The target is an RNA-binding domain-containing protein from Pyrobaculum.

Target sequence: MRVEAVVEVRLTEDKNKVLKALENVFTPTSIEERRGDTGVVLVATCDGSECLEKMRGAIWRQGIQDAARGVISRGIVGEDTVVFSINKQAAYVGVVSFVTEPGESPLGPITFTVRTRDVRQFLDWLAPRTYRGKVYYQAPPPD

Starting nanobody, numbered sequentially along the chain: DVQLVESGGGLVQPGGSLRLSCAASESISKYPVMAWYRQGPGEQRELVAVILHDDSTSYADSVKGRFTISRDNAKNMVYLLMSNLRPEDTAVYYCNRPWGDPWGQGTQVTVSS

Computed backbone of the complex, before any changes:
Amino acid sequence: MRVEAVVEVRLTEDKNKVLKALENVFTPTSIEERRGDTGVVLVATCDGSECLEKMRGAIWRQGIQDAARGVISRGIVGEDTVVFSINKQAAYVGVVSFVTEPGESPLGPITFTVRTRDVRQFLDWLAPRTYRGKVYYQAPPPD
Amino acid sequence: DVQLVESGGGLVQPGGSLRLSCAASESISKYPVMAWYRQGPGEQRELVAVILHDDSTSYADSVKGRFTISRDNAKNMVYLLMSNLRPEDTAVYYCNRPWGDPWGQGTQVTVSS
């Protein structure tokens, strides 16, 4: 499993706060900067499911597994790729809030691209279905 | 906000080809993920193809092997080459970043004899 997180740092933003938002939900092993006309883009990468343990913890603590599953499933592309986005300002305070409509996040979201051999197992691990607010199946970490 | 303008749609016979274009109002070179979506009559908008920062691509199963996403950062363009078109490919096609600028107008593709 390989995970990439992309987030813009607008000229009006504090880069350290954007980094904090990213690190509240993701554990990168590498962060690169790409310069743009209006600021920079941080491209953070990591291999393995442990990259998203913080995000998984936040999803489960918030009790939003069914909602997260619904949003993330719409970002499935083929058999091996999932793309989804979260609110950057919410992430700064340790909250996962999914972006579900274009333009919803005016300062730009944090966008995740997950490459994995089994997208269903990834989804079942990160955001399992619940029944009456309880998780009844805990999938093993994806590769 | 990035403004996205789709073009290149039209009426085509089954088995035909079209190339869709997406012009962006500002540089897309800093945005490592671009995508094409489509929405058929009475259907939900479907993610069709994605191109990643390293130019690797992924496709929905319904179009795999027939559609090709590409981009030209120098021209500020994203493309969708569609070949071997089928009636079920009839839809309005949209380009966007997955975290989404406002949707453009889209471009209509109609596949019929």

All structures and binding changes described here come from computational prediction, not from laboratory measurement.

## Candidate 1: P98→A

The CDR3 mutation P98→A improves the modelled interface. Proline packs against target V83, whereas alanine packs against target T111 and forms backbone hydrogen bonds with S85 and T111. Proline has no amide hydrogen and restricts the main chain, so its removal probably helps the loop pair with these strand residues. Elsewhere, binder D1 gains a salt bridge to target R10. This candidate becomes the parent sequence.

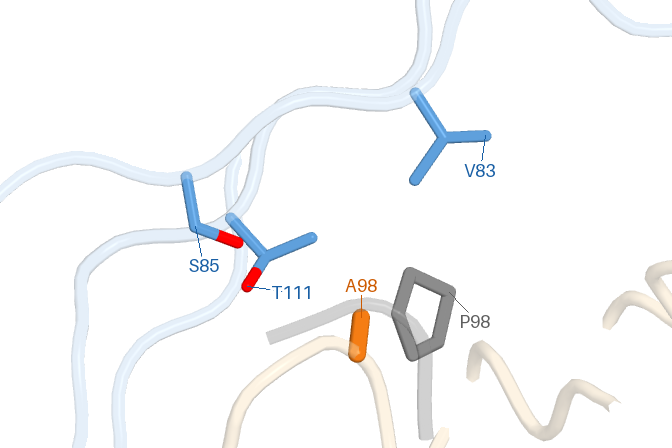
P98→A beside target V83, S85 and T111, with the old side chain in gray, the new one in orange and target residues in blue. These views use one predicted model apiece and draw its polar contacts as dashes; the description keeps to bonds found in a majority of the models.

## Candidate 2: R97→N

R97→N, in CDR3, is predicted to be deleterious. Arginine forms a salt bridge with target E8, despite lying near the like charge of target R10. The shorter, neutral asparagine holds no steady contact, and the pose shifts. Binder K30 pairs with E8 instead, but binder D1, E26 and Y31 lose contacts, suggesting that the arginine helps position the nanobody. The parent sequence is retained.

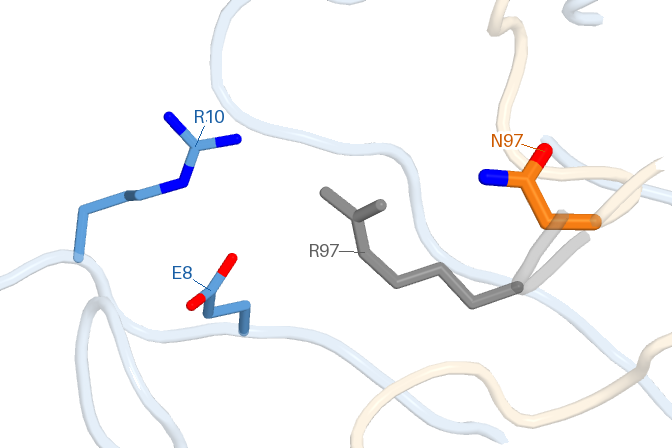
R97→N with target E8 and R10.

## Candidate 3: W99→F

With W99→F in CDR3, the modelled interface improves. Both rings pack against the target loop at V99, T100 and E101, and only tryptophan also rests on S85. In CDR1, binder E26 gains a hydrogen bond to the target D37 backbone and K30 packs against target R34. The smaller ring may let the nanobody settle differently, although the local contacts show no clear advantage. F99 is carried forward.

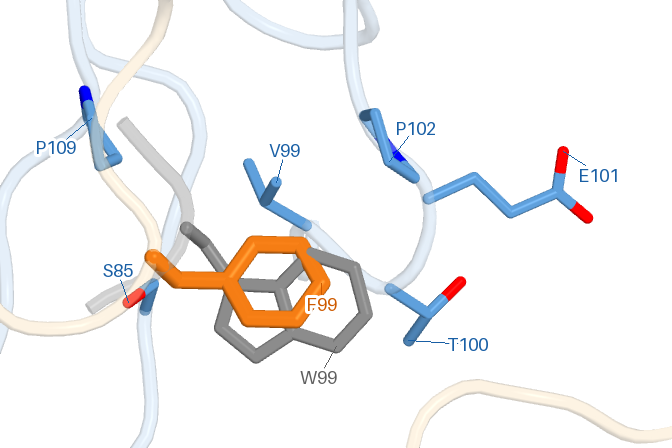
W99→F with target S85, V99, T100, E101, P102 and P109.

## Candidate 4: G100→A

The CDR3 mutation G100→A is predicted to be beneficial. Glycine only grazes target P109, and alanine lies just as lightly against P109 and E8, so the contacts do not explain the gain. One possibility is that alanine, being less flexible, steadies the loop. A100 joins the parent sequence.

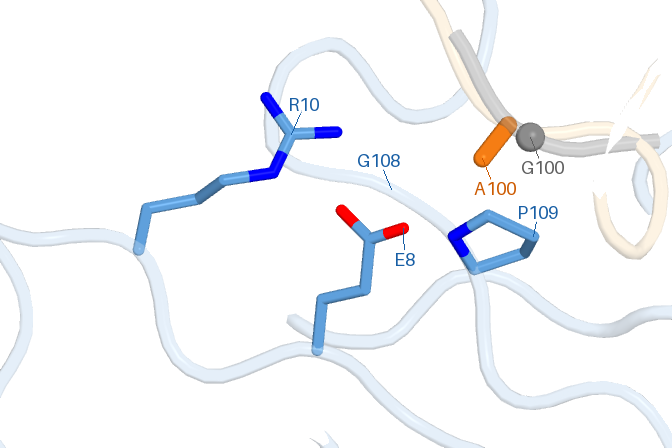
G100→A with target E8, R10, G108 and P109.

## Candidate 5: L52→E, R97→K, F99→W

Combining L52→E in CDR2 with R97→K and F99→W in CDR3 makes the modelled interface deteriorate sharply, leaving no reliable docked arrangement. In the parent sequence, L52 packs against target T113 and R115, R97 pairs with target E8, and F99 rests on the target's V99–E101 loop. Glutamate puts a charge at a packing position, and lysine has less reach than arginine, but no single mutation can be blamed. None is kept.

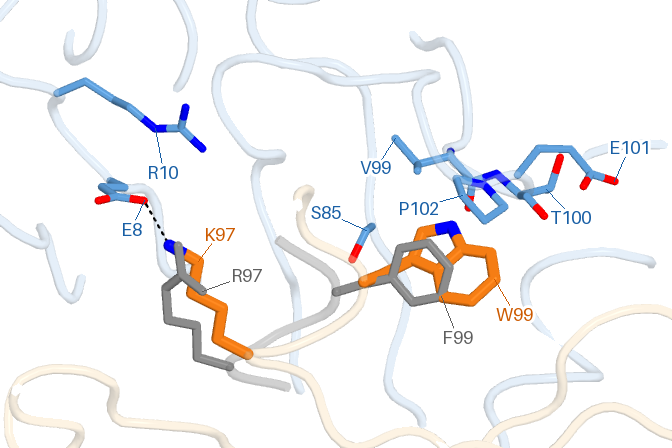
F99→W and R97→K with target E8, R10, S85 and V99–P102.

## Candidate 6: Y31→E, V33→H, A98→W

Y31→E and V33→H in CDR1, together with A98→W in CDR3, are predicted to be strongly deleterious. Tyrosine's packing on target V41 gives way to a marginal glutamate contact with R34, and histidine, like valine, only brushes the target's strands. Tryptophan keeps the backbone hydrogen bond to target T111 and reaches V6, but binder D1, E26 and K30 lose contacts. Lost aromatic packing and added bulk could both contribute. The parent sequence stands.

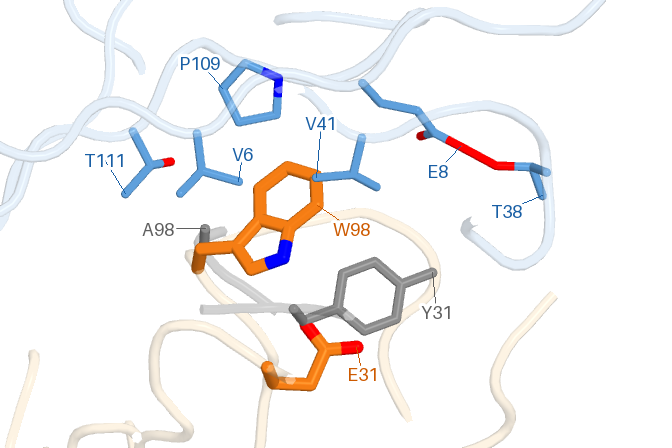
A98→W and Y31→E with target V6, E8, T38, V41, P109 and T111.

## Candidate 7: D101→N

The modelled interface deteriorates severely with D101→N in CDR3. Aspartate hydrogen-bonds to the backbone of target G103, while its own backbone bonds to target R10. With asparagine, no dependable pose emerges. The side chains are nearly the same size, so the charged carboxylate, a good acceptor for backbone amides, appears to matter. D101 is retained.

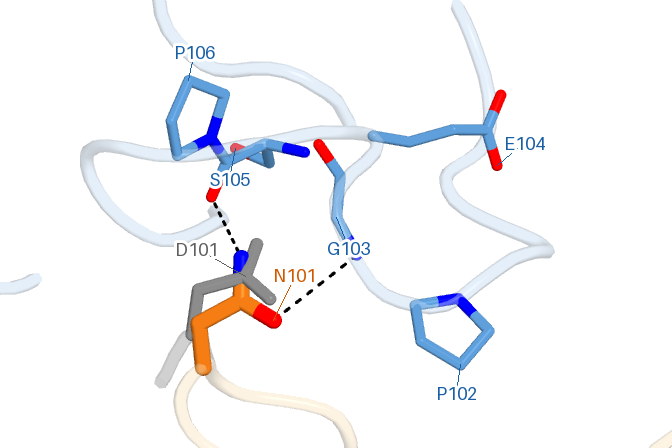
D101→N with target loop residues P102, G103, E104, S105 and P106.

## Candidate 8: F99→W

Restoring tryptophan in CDR3 through F99→W is predicted to be deleterious. The larger ring keeps the packing on target V99, T100 and E101 and adds S85 and P102. However, binder framework residues R45 and L47 lose their packing on target P102 and V83, respectively. In this background, the extra bulk may be accommodated at a cost elsewhere. The parent sequence keeps F99.

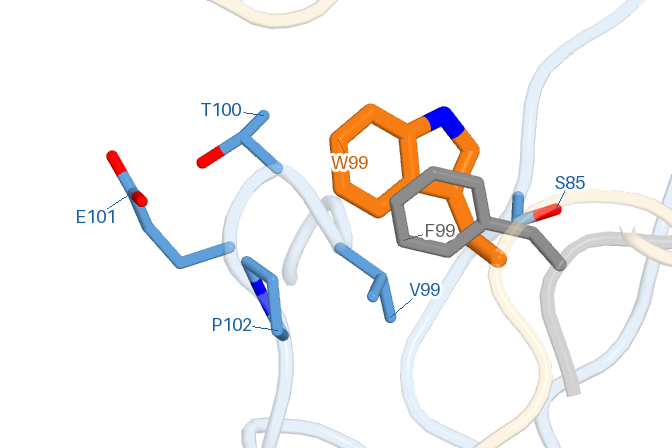
F99→W with target S85 and V99–P102.

## Candidate 9: F99→A

F99→A causes a large deterioration of the modelled interface. Alanine merely skims target S85 and P109, and the packing on target V99, T100 and E101 disappears. A methyl group is probably too small to cover the loop surface that either aromatic ring reaches. The mutation is discarded.

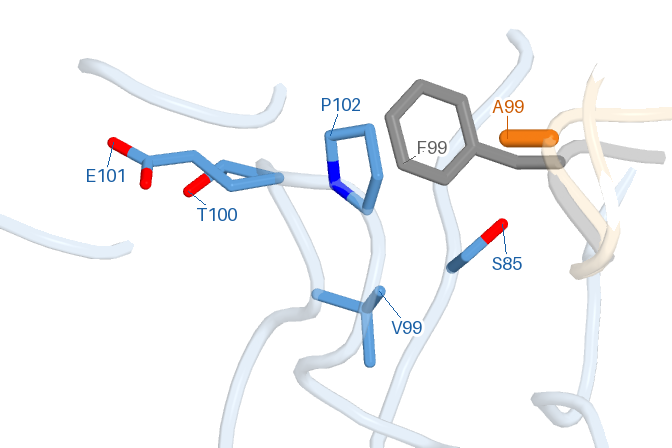
F99→A with target S85 and V99–P102.

## Candidate 10: A98→V

A98→V, in CDR3, is predicted to be neutral. Valine extends the packing from target T111 to V83 and F84, and the backbone hydrogen bond moves from T111 to S85. Binder Y31 and A100 gain contacts with target E8 and P109, while binder L47 leaves V83 and D101 loses its bond to R10. These changes seem to offset one another, and the parent sequence keeps A98.

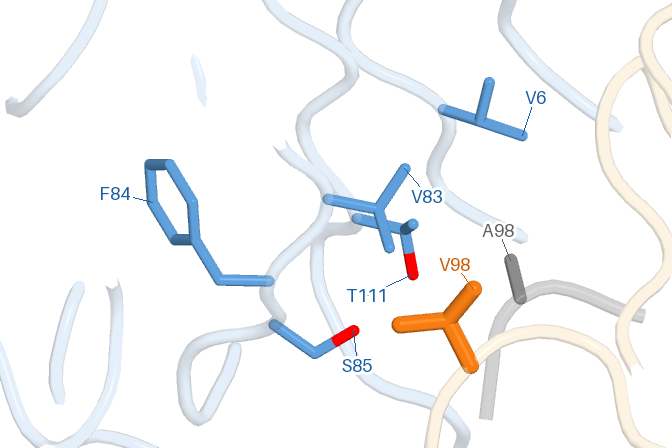
A98→V with target V6, V83, F84, S85 and T111.

## Candidate 11: V33→I, A98→V, F99→W

When V33→I in CDR1 accompanies A98→V and F99→W in CDR3, the modelled interface improves. Isoleucine packs against target V83, where valine had only a faint contact with T113. Binder V98 covers target V83, F84 and T111 and bonds through its backbone to S85, while W99 extends the loop packing to target P102.

Individually, A98→V is neutral and F99→W is deleterious in the prediction. The gain may therefore come from I33 or from the way these nonpolar side chains fit together, as V33→I is not tested alone. All three mutations enter the parent sequence.

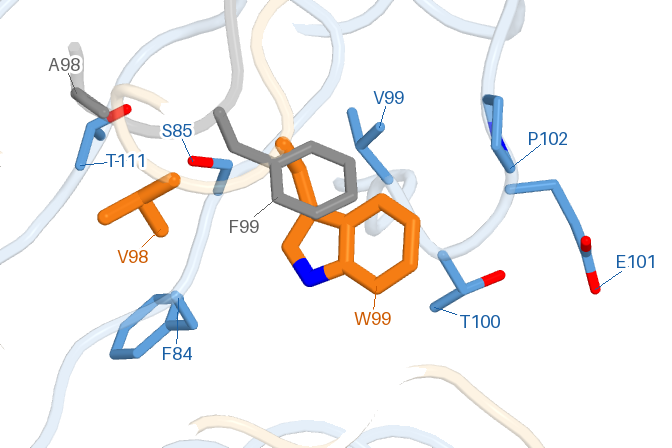
F99→W and A98→V with target F84, S85, V99–P102 and T111.

## Candidate 12: W99→T

W99→T is predicted to be highly deleterious. Threonine hydrogen-bonds to target S85 and the V99 backbone, and its own backbone bonds to S105. It still packs on target V99 but no longer covers T100, E101 or P102. As with alanine, a small side chain falls short, suggesting that new polar bonds cannot replace a broad aromatic face here. W99 stays.

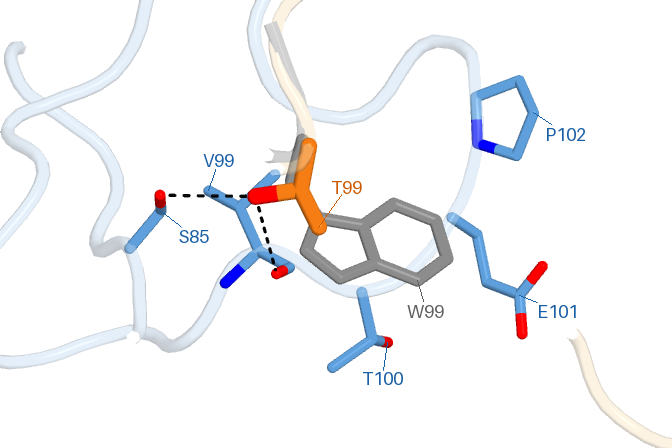
W99→T with target S85 and V99–P102.

## Candidate 13: D101→K

With D101→K, the modelled interface deteriorates drastically. In the current parent sequence, aspartate hydrogen-bonds to the backbone of target G103, E104 and S105 and packs against G103 and S105. The lysine variant cannot be placed with confidence. Lysine is longer and cannot accept these bonds, which, together with the asparagine result, points to a need for a short acidic side chain. The mutation is dropped.

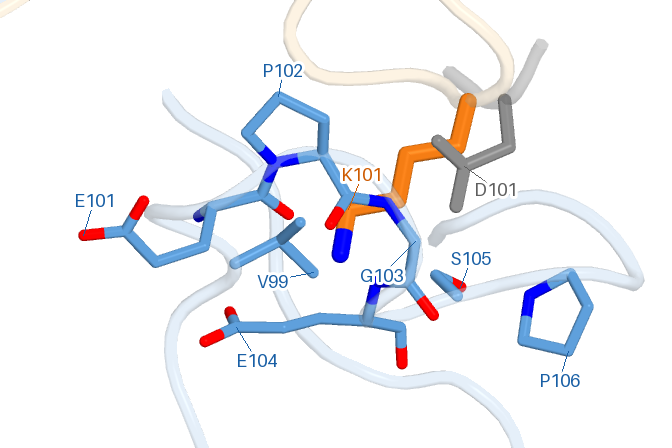
D101→K, laid onto the parent sequence's pose, with target V99 and E101–P106.

## Candidate 14: Y59→H

The CDR2 mutation Y59→H leaves the modelled interface essentially unchanged. Both residues make the same main-chain hydrogen bond with the backbone of target G78. That bond does not involve the side chain, which probably explains the tolerance. The parent sequence keeps Y59.

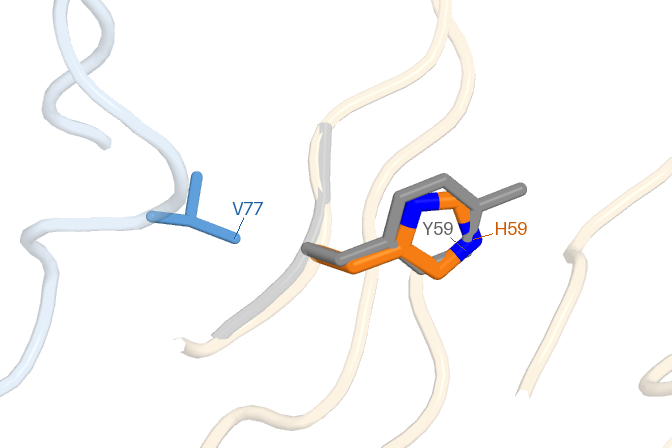
Y59→H beside target V77.

## Candidate 15: P32→Y

In CDR1, P32→Y is predicted to be strongly deleterious. Proline packs against target E4, V6 and V43, whereas tyrosine finds no lasting contact. The compact ring probably suits this strand surface, and its constraint on the backbone may also shape CDR1. P32 is retained.

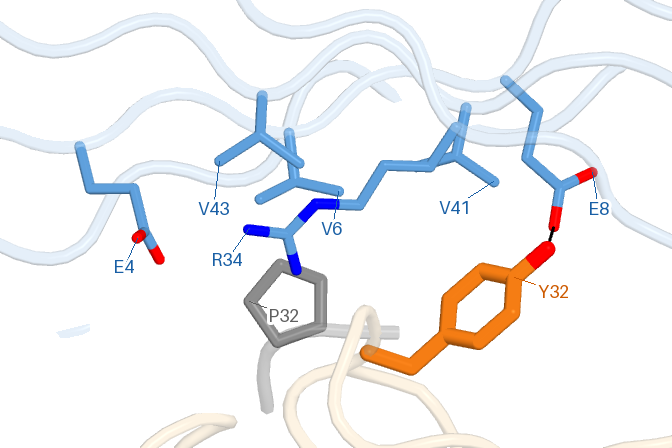
P32→Y with target E4, V6, E8, R34, V41 and V43.

## Candidate 16: K30→I, H53→S, S58→A

K30→I in CDR1, with H53→S and S58→A in CDR2, is predicted to be beneficial. Isoleucine keeps lysine's packing on target G36 and V41 and adds R34, without placing a positive charge beside that arginine. Serine hydrogen-bonds to target E4, which histidine hardly reaches, and alanine preserves the packing on target V77. Binder W99 gains a backbone bond to target S105, although binder P32, I33 and V98 lose some packing. The contributions cannot be separated, and all three mutations are carried forward.

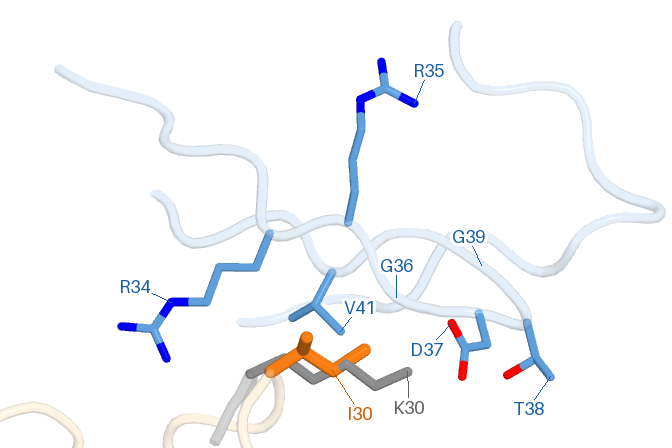
K30→I with target R34–G39 and V41.

## Candidate 17: A58→Y

The modelled interface deteriorates markedly with A58→Y in CDR2. Tyrosine keeps the contact with target V77, adds packing on T81 and R115, and hydrogen-bonds to R115. However, binder L52, S53 and I30 lose their contacts with target T113, E4 and G36, respectively. The large ring may push neighbouring parts of the nanobody away from the target's strands. The parent sequence keeps A58.

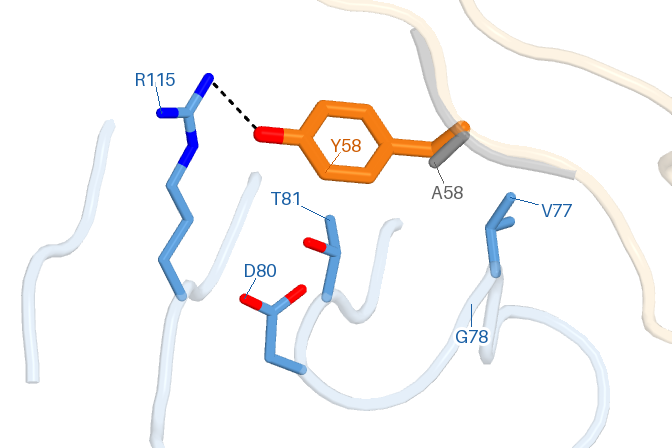
A58→Y with target V77, G78, D80, T81 and R115.

## Candidate 18: I33→L

I33→L, in CDR1, is predicted to have no appreciable effect. Leucine packs on target V6 and T111, which isoleucine now touches only lightly. Binder R45, R97 and W99 gain packing while P32, L47 and L52 lose some, so the similarly sized side chain seems only to redistribute contacts. I33 is retained.

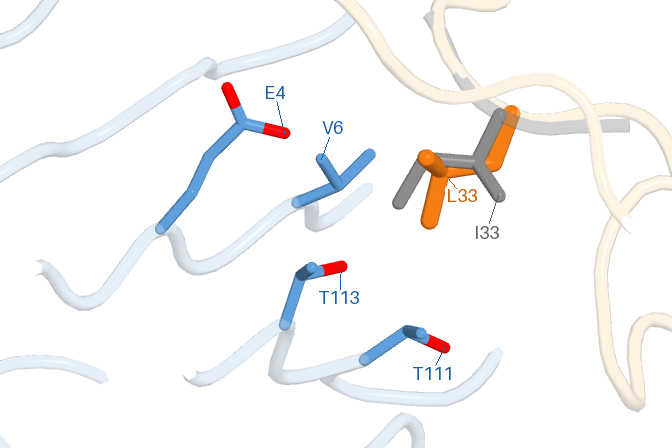
I33→L with target E4, V6, T111 and T113.

## Final design and target preferences

Candidate 16 is the best design overall, with a confidently predicted interface that is much improved over the start. It differs from the starting nanobody by K30→I, V33→I, H53→S, S58→A, P98→V and G100→A.

Final sequence: DVQLVESGGGLVQPGGSLRLSCAASESISIYPIMAWYRQGPGEQRELVAVILSDDSTAYADSVKGRFTISRDNAKNMVYLLMSNLRPEDTAVYYCNRVWADPWGQGTQVTVSS

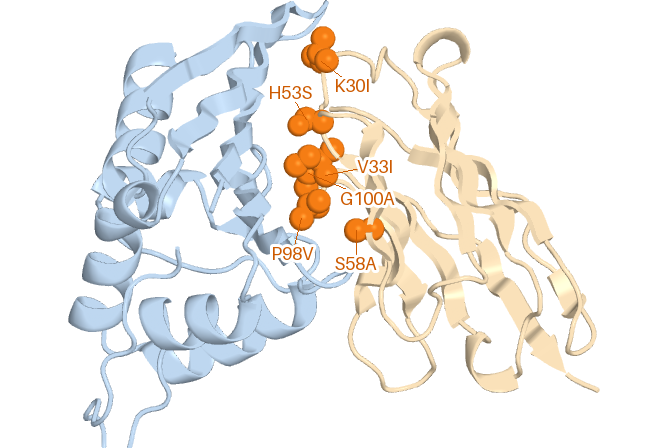
The final complex, with the target in pale blue, the binder in pale orange and side chains that differ from the start as orange spheres.

The predictions favor a binder anchored through CDR3. They call for arginine at 97 to pair with target E8, a small nonpolar residue at 98 whose backbone can bond to target S85 or T111, and alanine over glycine at 100. Position 99 needs an aromatic ring against the target's V99–P102 loop, with the choice of phenylalanine or tryptophan apparently depending on its neighbours. Position 101 needs aspartate to engage the target's G103–S105 backbone.

In CDR1 and CDR2, the predictions favor proline at 32 against target V6 and V43, isoleucine or leucine at 33, and a small residue at 58 beside target V77. Binder I30, Y31 and L52 pack on the target's strands and S53 bonds to target E4, although these positions are varied only in combination. Position 59 binds through its backbone and tolerates histidine.

The models disfavor removing the charge at 97 or 101, shrinking the side chain at 99, and placing tyrosine at 32 or 58. Extra contacts at a mutated position are not enough when the surrounding interface loses its fit.